User: The target is large ribosomal subunit protein bL17 from the Microgenomates group.

Target sequence: MPHNVFGKKLNRDTGQRQALLKGLAGALIRSEAIETTEAKAKAAQPLIEKLVTQARRARLNDIRQIEKVILDKELVHKLVHDIAPRFKTRPGGYLRLVKMGNRTGDNTPMVRLEFVK

Starting binder: SLRERVRKYAKKFLETGEIDDLLDAMDEFKDAVDDGDEEVIEEFSVDEELFELMKDVRKVMIEKGNPSSYRFFIESFLDTWKELIEAR

Backbone model:
Amino acid sequence: MPHNVFGKKLNRDTGQRQALLKGLAGALIRSEAIETTEAKAKAAQPLIEKLVTQARRARLNDIRQIEKVILDKELVHKLVHDIAPRFKTRPGGYLRLVKMGNRTGDNTPMVRLEFVK
Amino acid sequence: SLRERVRKYAKKFLETGEIDDLLDAMDEFKDAVDDGDEEVIEEFSVDEELFELMKDVRKVMIEKGNPSSYRFFIESFLDTWKELIEAR
């Protein structure tokens, strides 16, 4: 018998999930490559790609949206001034996931999430 | 011209602290450059005095405690403009 209860409330996890994804975005901007679970990387990918697109456009509203996700001002500066210009002509696809095998203990698929060149 | 409006609104900000018109004009500049507006590109590429004035605007924004979003925005605006100056 599963320990889960049907009808579990997904809304309670929304805030924790967003905080996790925002943290992953900040970590990726800081180190430009991170190791995480495949599920987390795939969940964070749309958020991070949107941040890069917004940083490439760099209008006031785009910057305000970036600042809602990335609280560290030094990381916002790095995203807007350093990382985003690398993708000047690219329409999208700023990230890749490199499979890293399964984590010992729980067999969870792991990836390296990184900015493409 | 957009260049003359930027100068006018930059001076207004420096004198009064009113910034909304300047922010709108900066937005218009970014759109014009993205659209390849040759008249705007040419006008801004040769006006290095206004470029220096806008660097002063950035300094005053910081001193007056304006939101960090304004600083990041003007930095992007200046970076785009610097590329136009360097390309001529």

All structures and effects on binding here are computed, not measured. What does the first step, F72S/E75N in the binder, do?

Expert: F72S/E75N is predicted to bind worse than the start. Binder Phe72 lies against target Ile63, Glu67, Lys73, Val76 and His77, and serine keeps only Ile63 of these. Both new residues reach target His81, but that apparently cannot replace the lost packing.

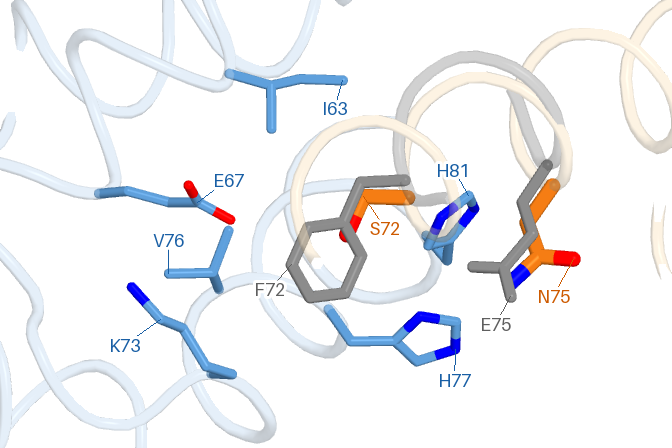
F72S/E75N, with old side chains gray, new ones orange and target residues, including Ile63, His77 and His81, blue. In every panel, a dashed line is a polar contact in that particular model; the text counts only contacts that most of the models share.

User: What about D31E?

Expert: D31E leaves predicted affinity about the same, so the start remains the running best. The longer acid rests against target Arg59 without the salt bridge, and binder Lys30 loses contact with that arginine.

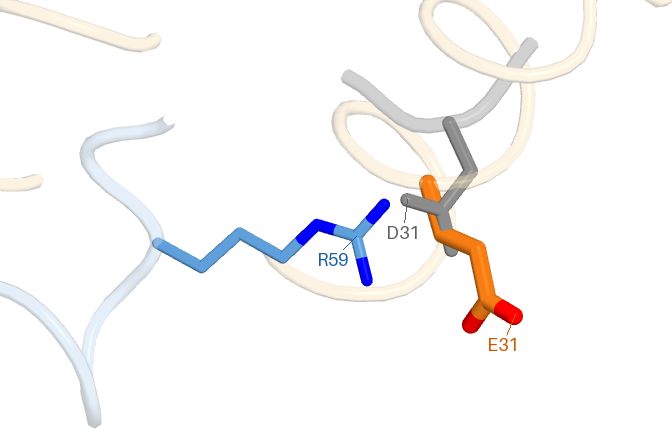
D31E beside target Arg59.

User: And F72I?

Expert: F72I is predicted to bind better and becomes the running best. Isoleucine keeps target Ile63, Val76 and His77, trades Glu67 and Lys73 for Val80 and His81, and adds a backbone hydrogen bond to His81. A compact, branched hydrophobe seems to fit this patch better than a ring.

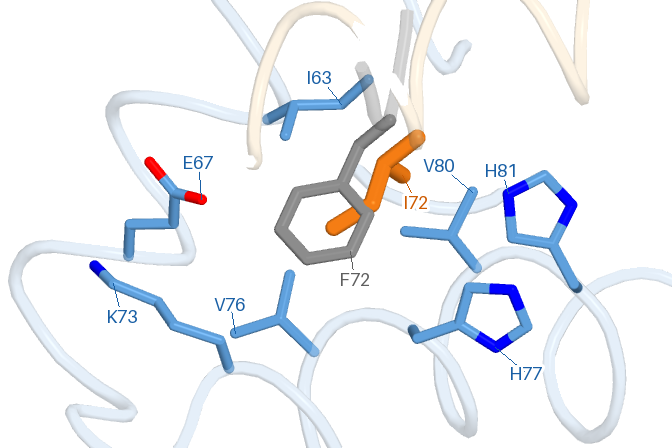
F72I among target Ile63, Val76, His77, Val80 and His81.

User: How does D27Y/S76L fare?

Expert: D27Y/S76L scores far below the running best. Binder Asp27 only grazes target Arg59 and Leu60, as binder Ser76 does target Ala58 and His81. Larger residues might crowd the interface, but the variant cannot be placed reliably.

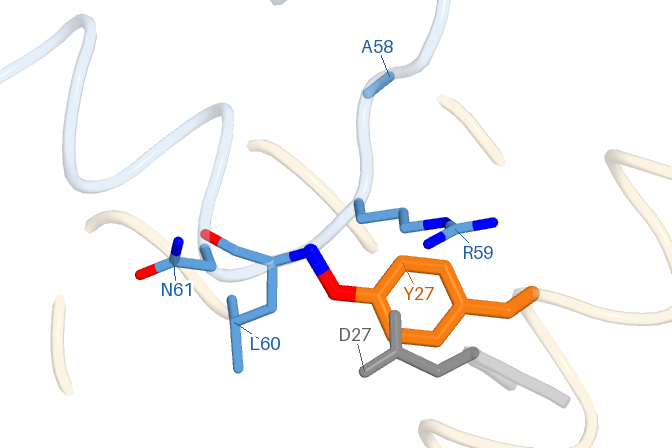
D27Y near target Arg59 and Leu60.

User: What does D31E do with Ile72 in the binder?

Expert: D31E again scores about level and is not kept. The salt bridge to target Arg59 gives way to packing and binder Lys30 disengages, perhaps offset by a hydrogen bond from binder Asp27 to the backbone of target Leu60.

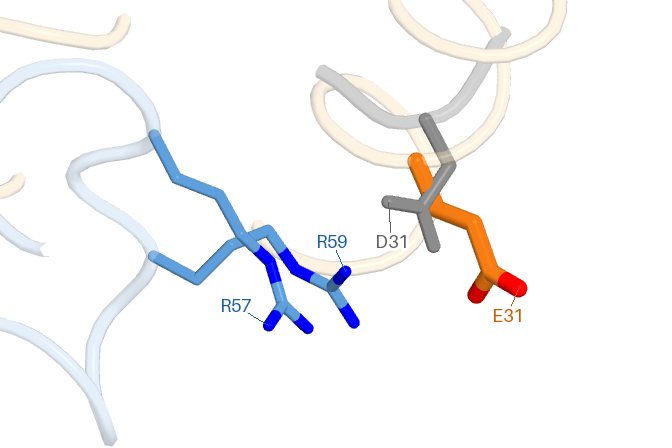
D31E with target Arg57 and Arg59.

User: And K30F/S76F?

Expert: Predicted affinity decreases sharply with K30F/S76F. Binder Phe30 still meets target Arg59 but lacks the backbone hydrogen bond. Binder Phe76 presses on target Ala58 and His81, and binder Ile72 no longer packs against that histidine. This suggests crowding, though either mutation could be responsible.

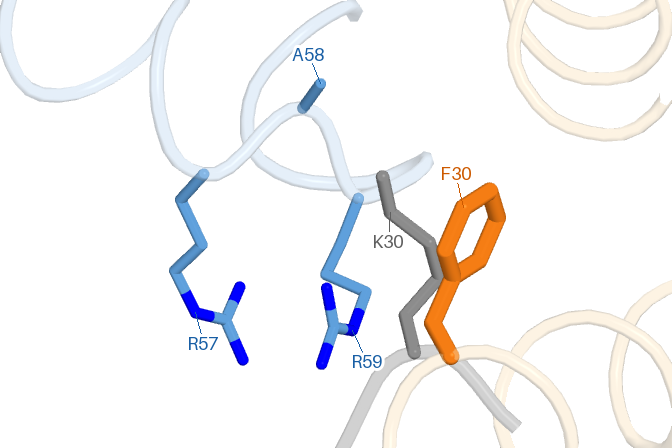
K30F beside target Ala58 and Arg59.

User: What happens with V46E/I72F?

Expert: V46E/I72F underperforms in silico. Binder position 46 has no lasting target contact either way. Restoring Phe72 gives up target Val80 and His81, which probably explains the drop.

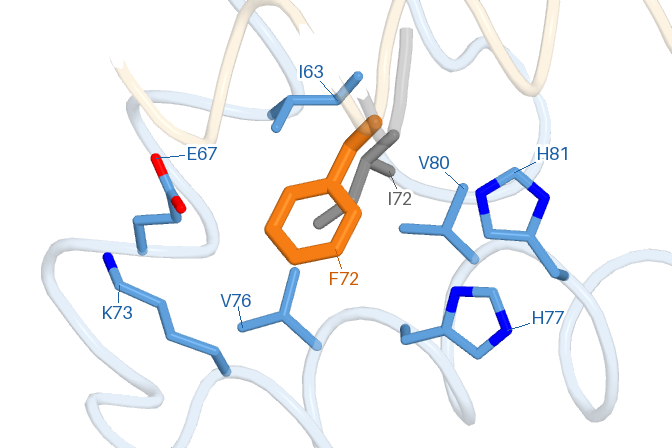
I72F among target Ile63, Val76, Val80 and His81.

User: How about Y70H/I72L?

Expert: Y70H/I72L is predicted to bind worse. Histidine sits on target Leu60 as tyrosine does, but leucine misses target Val80 and His81. Shape may therefore matter at binder position 72, beyond hydrophobicity.

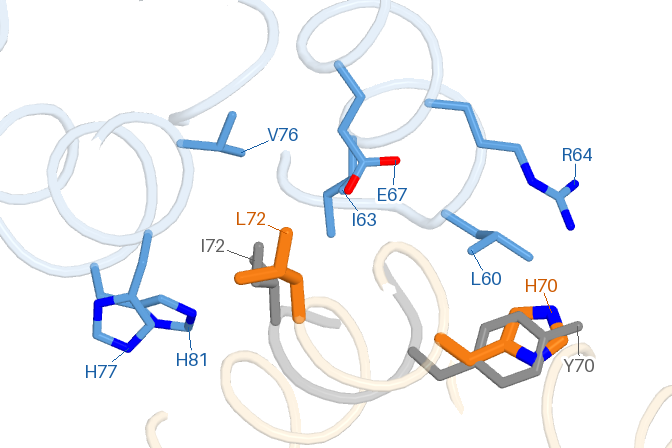
Y70H/I72L near target Leu60, Ile63 and His77.

User: And I72L/F73L?

Expert: I72L/F73L scores below the running best. Binder Leu72 holds only target Ile63 and His77, while binder Leu73 keeps target Arg59 and Leu60 but loses Ile63. Thinner packing at either site could contribute.

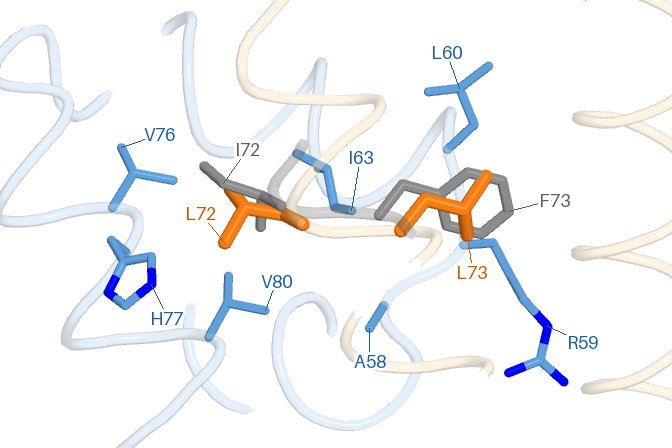
I72L/F73L near target Leu60, Ile63 and His77.

User: What does Y70E/D79N do?

Expert: Predicted affinity increases with Y70E/D79N, and both mutations carry forward. Binder position 70 exchanges packing on target Leu60 for a salt bridge with target Arg64, while binder position 79 still just brushes target His81. Binder Glu75 also settles against that histidine. The charge pair is a plausible cause, but neither mutation is tested alone.

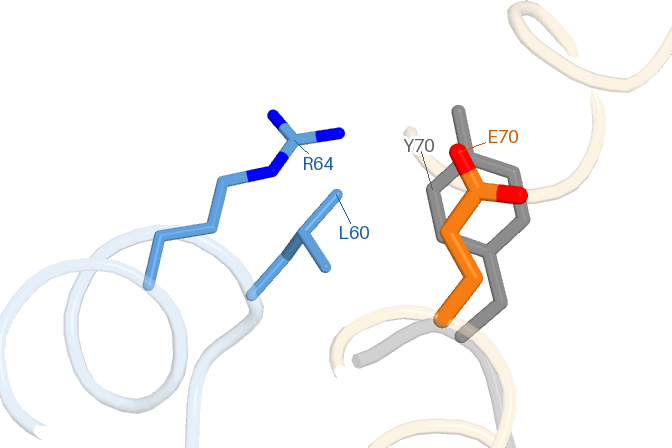
Y70E with target Leu60 and Arg64.

User: How does S68Y/I72F compare?

Expert: S68Y/I72F is predicted to bind much worse than the new running best. Binder Tyr68 stays against target Lys73 but loses serine's hydrogen bond to target Glu67. Binder Phe72 retains only target Ile63 and His77, so the losses may add up.

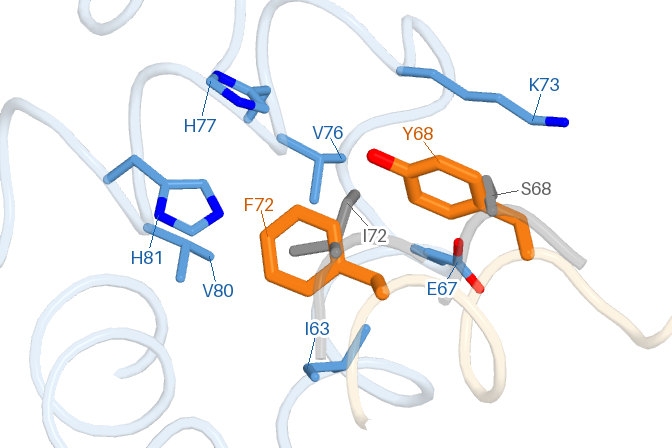
S68Y/I72F near target Ile63, Glu67, Lys73 and His77.

User: And V6L/E18D?

Expert: V6L/E18D makes little difference in silico and is dropped. Both mutations are conservative, in the binder's first helix and a loop, and neither site steadily touches the target.

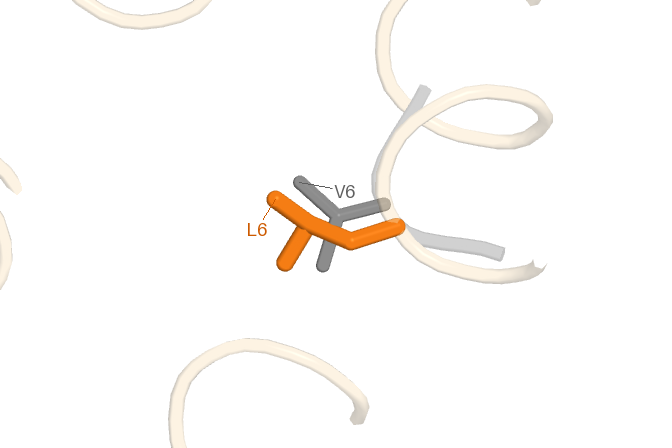
V6L, with no target residue near enough to draw.

User: What about S69D/S76W?

Expert: S69D/S76W underperforms heavily in silico. Binder Ser69 has a backbone hydrogen bond to target Glu67, which aspartate might repel, and tryptophan may be too large beside target Ala58 and His81. Without a dependable pose, both ideas are conjecture.

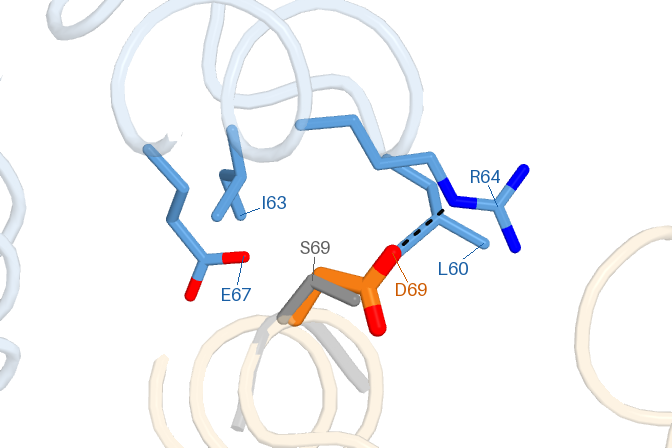
S69D near target Ile63, Arg64 and Glu67.

User: What comes of D31G?

Expert: Predicted affinity holds roughly steady with D31G, which is not kept. Binder positions 31 and 34 lose their salt bridges to target Arg59, but binder Asp27 gains one. These acids seem able to cover for each other.

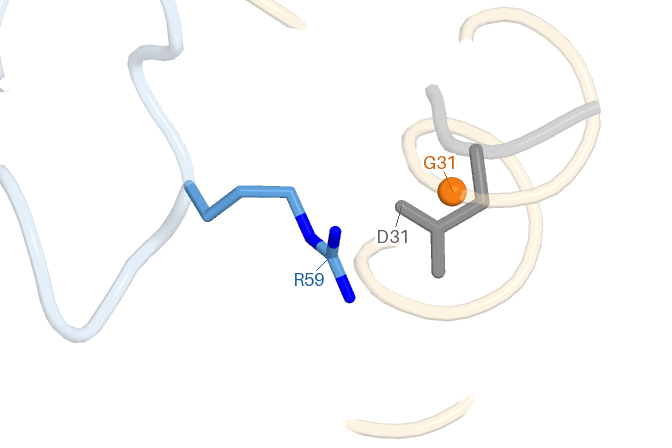
D31G beside target Arg59.

User: And K11E/K30M?

Expert: K11E/K30M scores far below the running best. Beforehand, binder Lys30 touches target Arg59 and binder Lys11 has no stable target contact. The variant's placement is too uncertain for contacts to explain the result.

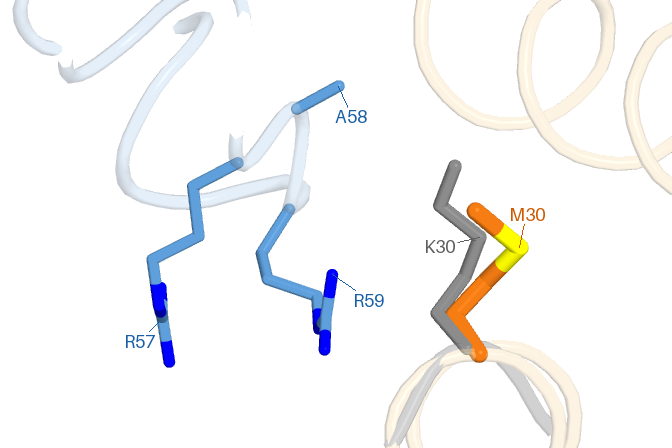
K30M laid onto the earlier design's pose, near target Ala58 and Arg59.

User: How does R71I/S76A fare?

Expert: R71I/S76A outperforms in silico and becomes the running best. Binder position 71 has no steady target contact, and binder Ala76, like serine, only skims target Ala58 and His81. The contacts don't explain the gain, though alanine is small and favors helices.

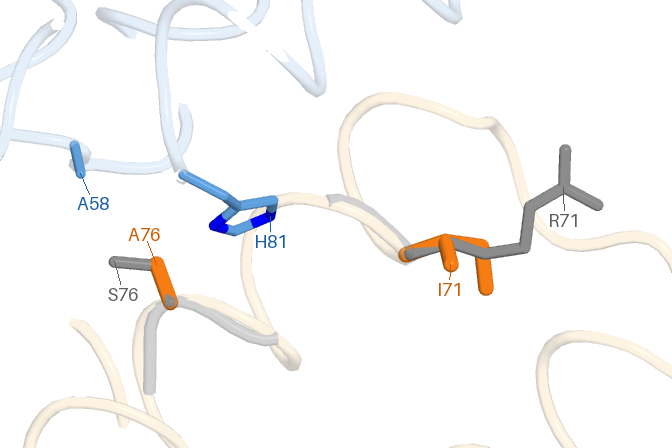
R71I/S76A with target Ala58 and His81.

User: What about K30M/N66A?

Expert: K30M/N66A is predicted to bind about equally well and is set aside. Methionine stays on target Arg59, removing a like-charge pairing and adding a backbone hydrogen bond, but leaves target Ala58. Binder loop position 66 makes no lasting contact. This hints that K11E drives the earlier drop, although the backgrounds differ.

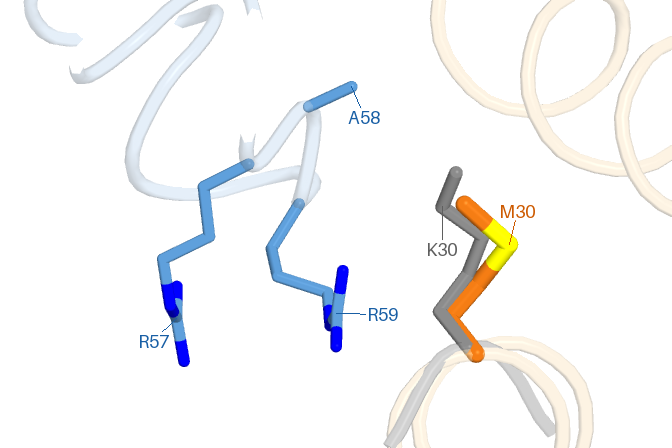
K30M beside target Arg57, Ala58 and Arg59.

User: And F73I?

Expert: Predicted affinity decreases with F73I. Isoleucine still touches target Arg59, Leu60 and Ile63, but neighboring binder Ile72 loses its packing and backbone hydrogen bond with target His81. The ring may help seat the helix.

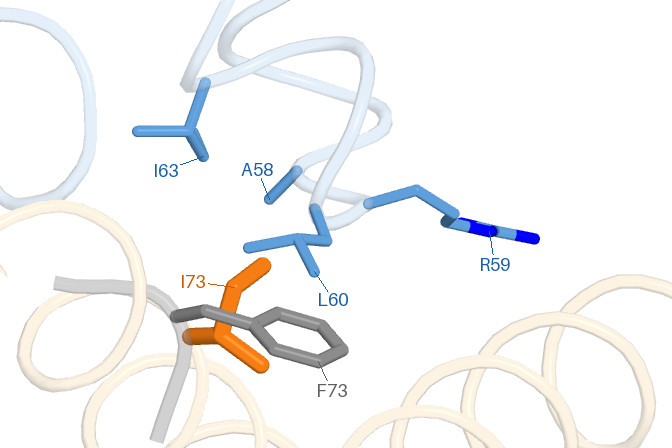
F73I against target Arg59, Leu60 and Ile63.

User: What does F73V/N79Y do?

Expert: F73V/N79Y scores below the running best. Valine keeps only target Leu60, and binder Ile72 again loses target His81. Binder Tyr79 reaches target Pro85, apparently without making up the difference.

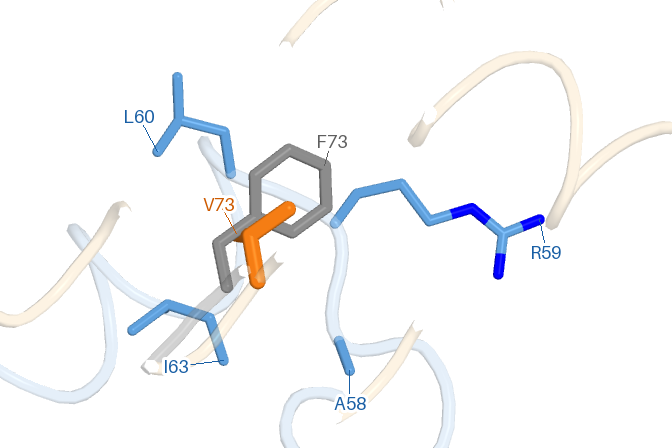
F73V near target Arg59, Leu60 and Ile63.

User: Which design is best overall?

Expert: The one carrying Y70E/R71I/F72I/S76A/D79N. It is predicted to bind far better than the start, with a confidently modelled interface.

Its sequence: SLRERVRKYAKKFLETGEIDDLLDAMDEFKDAVDDGDEEVIEEFSVDEELFELMKDVRKVMIEKGNPSSEIIFIEAFLNTWKELIEAR

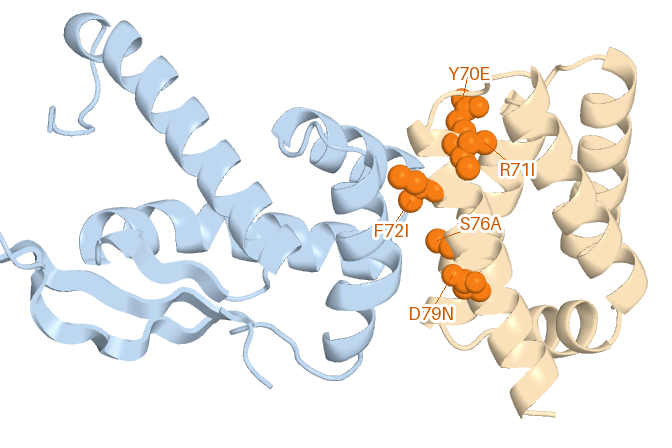
The final complex, with the target pale blue, the binder pale orange and side chains that differ from the start as orange spheres.

User: What does this target want from a binder?

Expert: The predictions favor a hydrophobic center on the binder's fifth helix. Isoleucine at 72 spans target Ile63, Val76, His77, Val80 and His81, and phenylalanine at 73 covers target Arg59, Leu60 and Ile63.

Polar partners surround it. Binder Ser68 and Ser69 hydrogen-bond to target Glu67, and binder Glu75 to target His77 and His81. Binder Glu70 and Glu83 pair with target Arg64 and Lys88, respectively. On the binder's second helix, Leu23 meets target Leu60 and acids face target Arg59, though the binder's Asp31 is replaceable.

The predictions disfavor phenylalanine at binder position 72 and smaller aliphatic residues at 73. Variants with serine or leucine at 72, or tyrosine at 68, also fall behind, though each carries another mutation. With the same caveat, the predictions favor alanine or serine at binder position 76, since every variant with a bulky residue there scores far lower.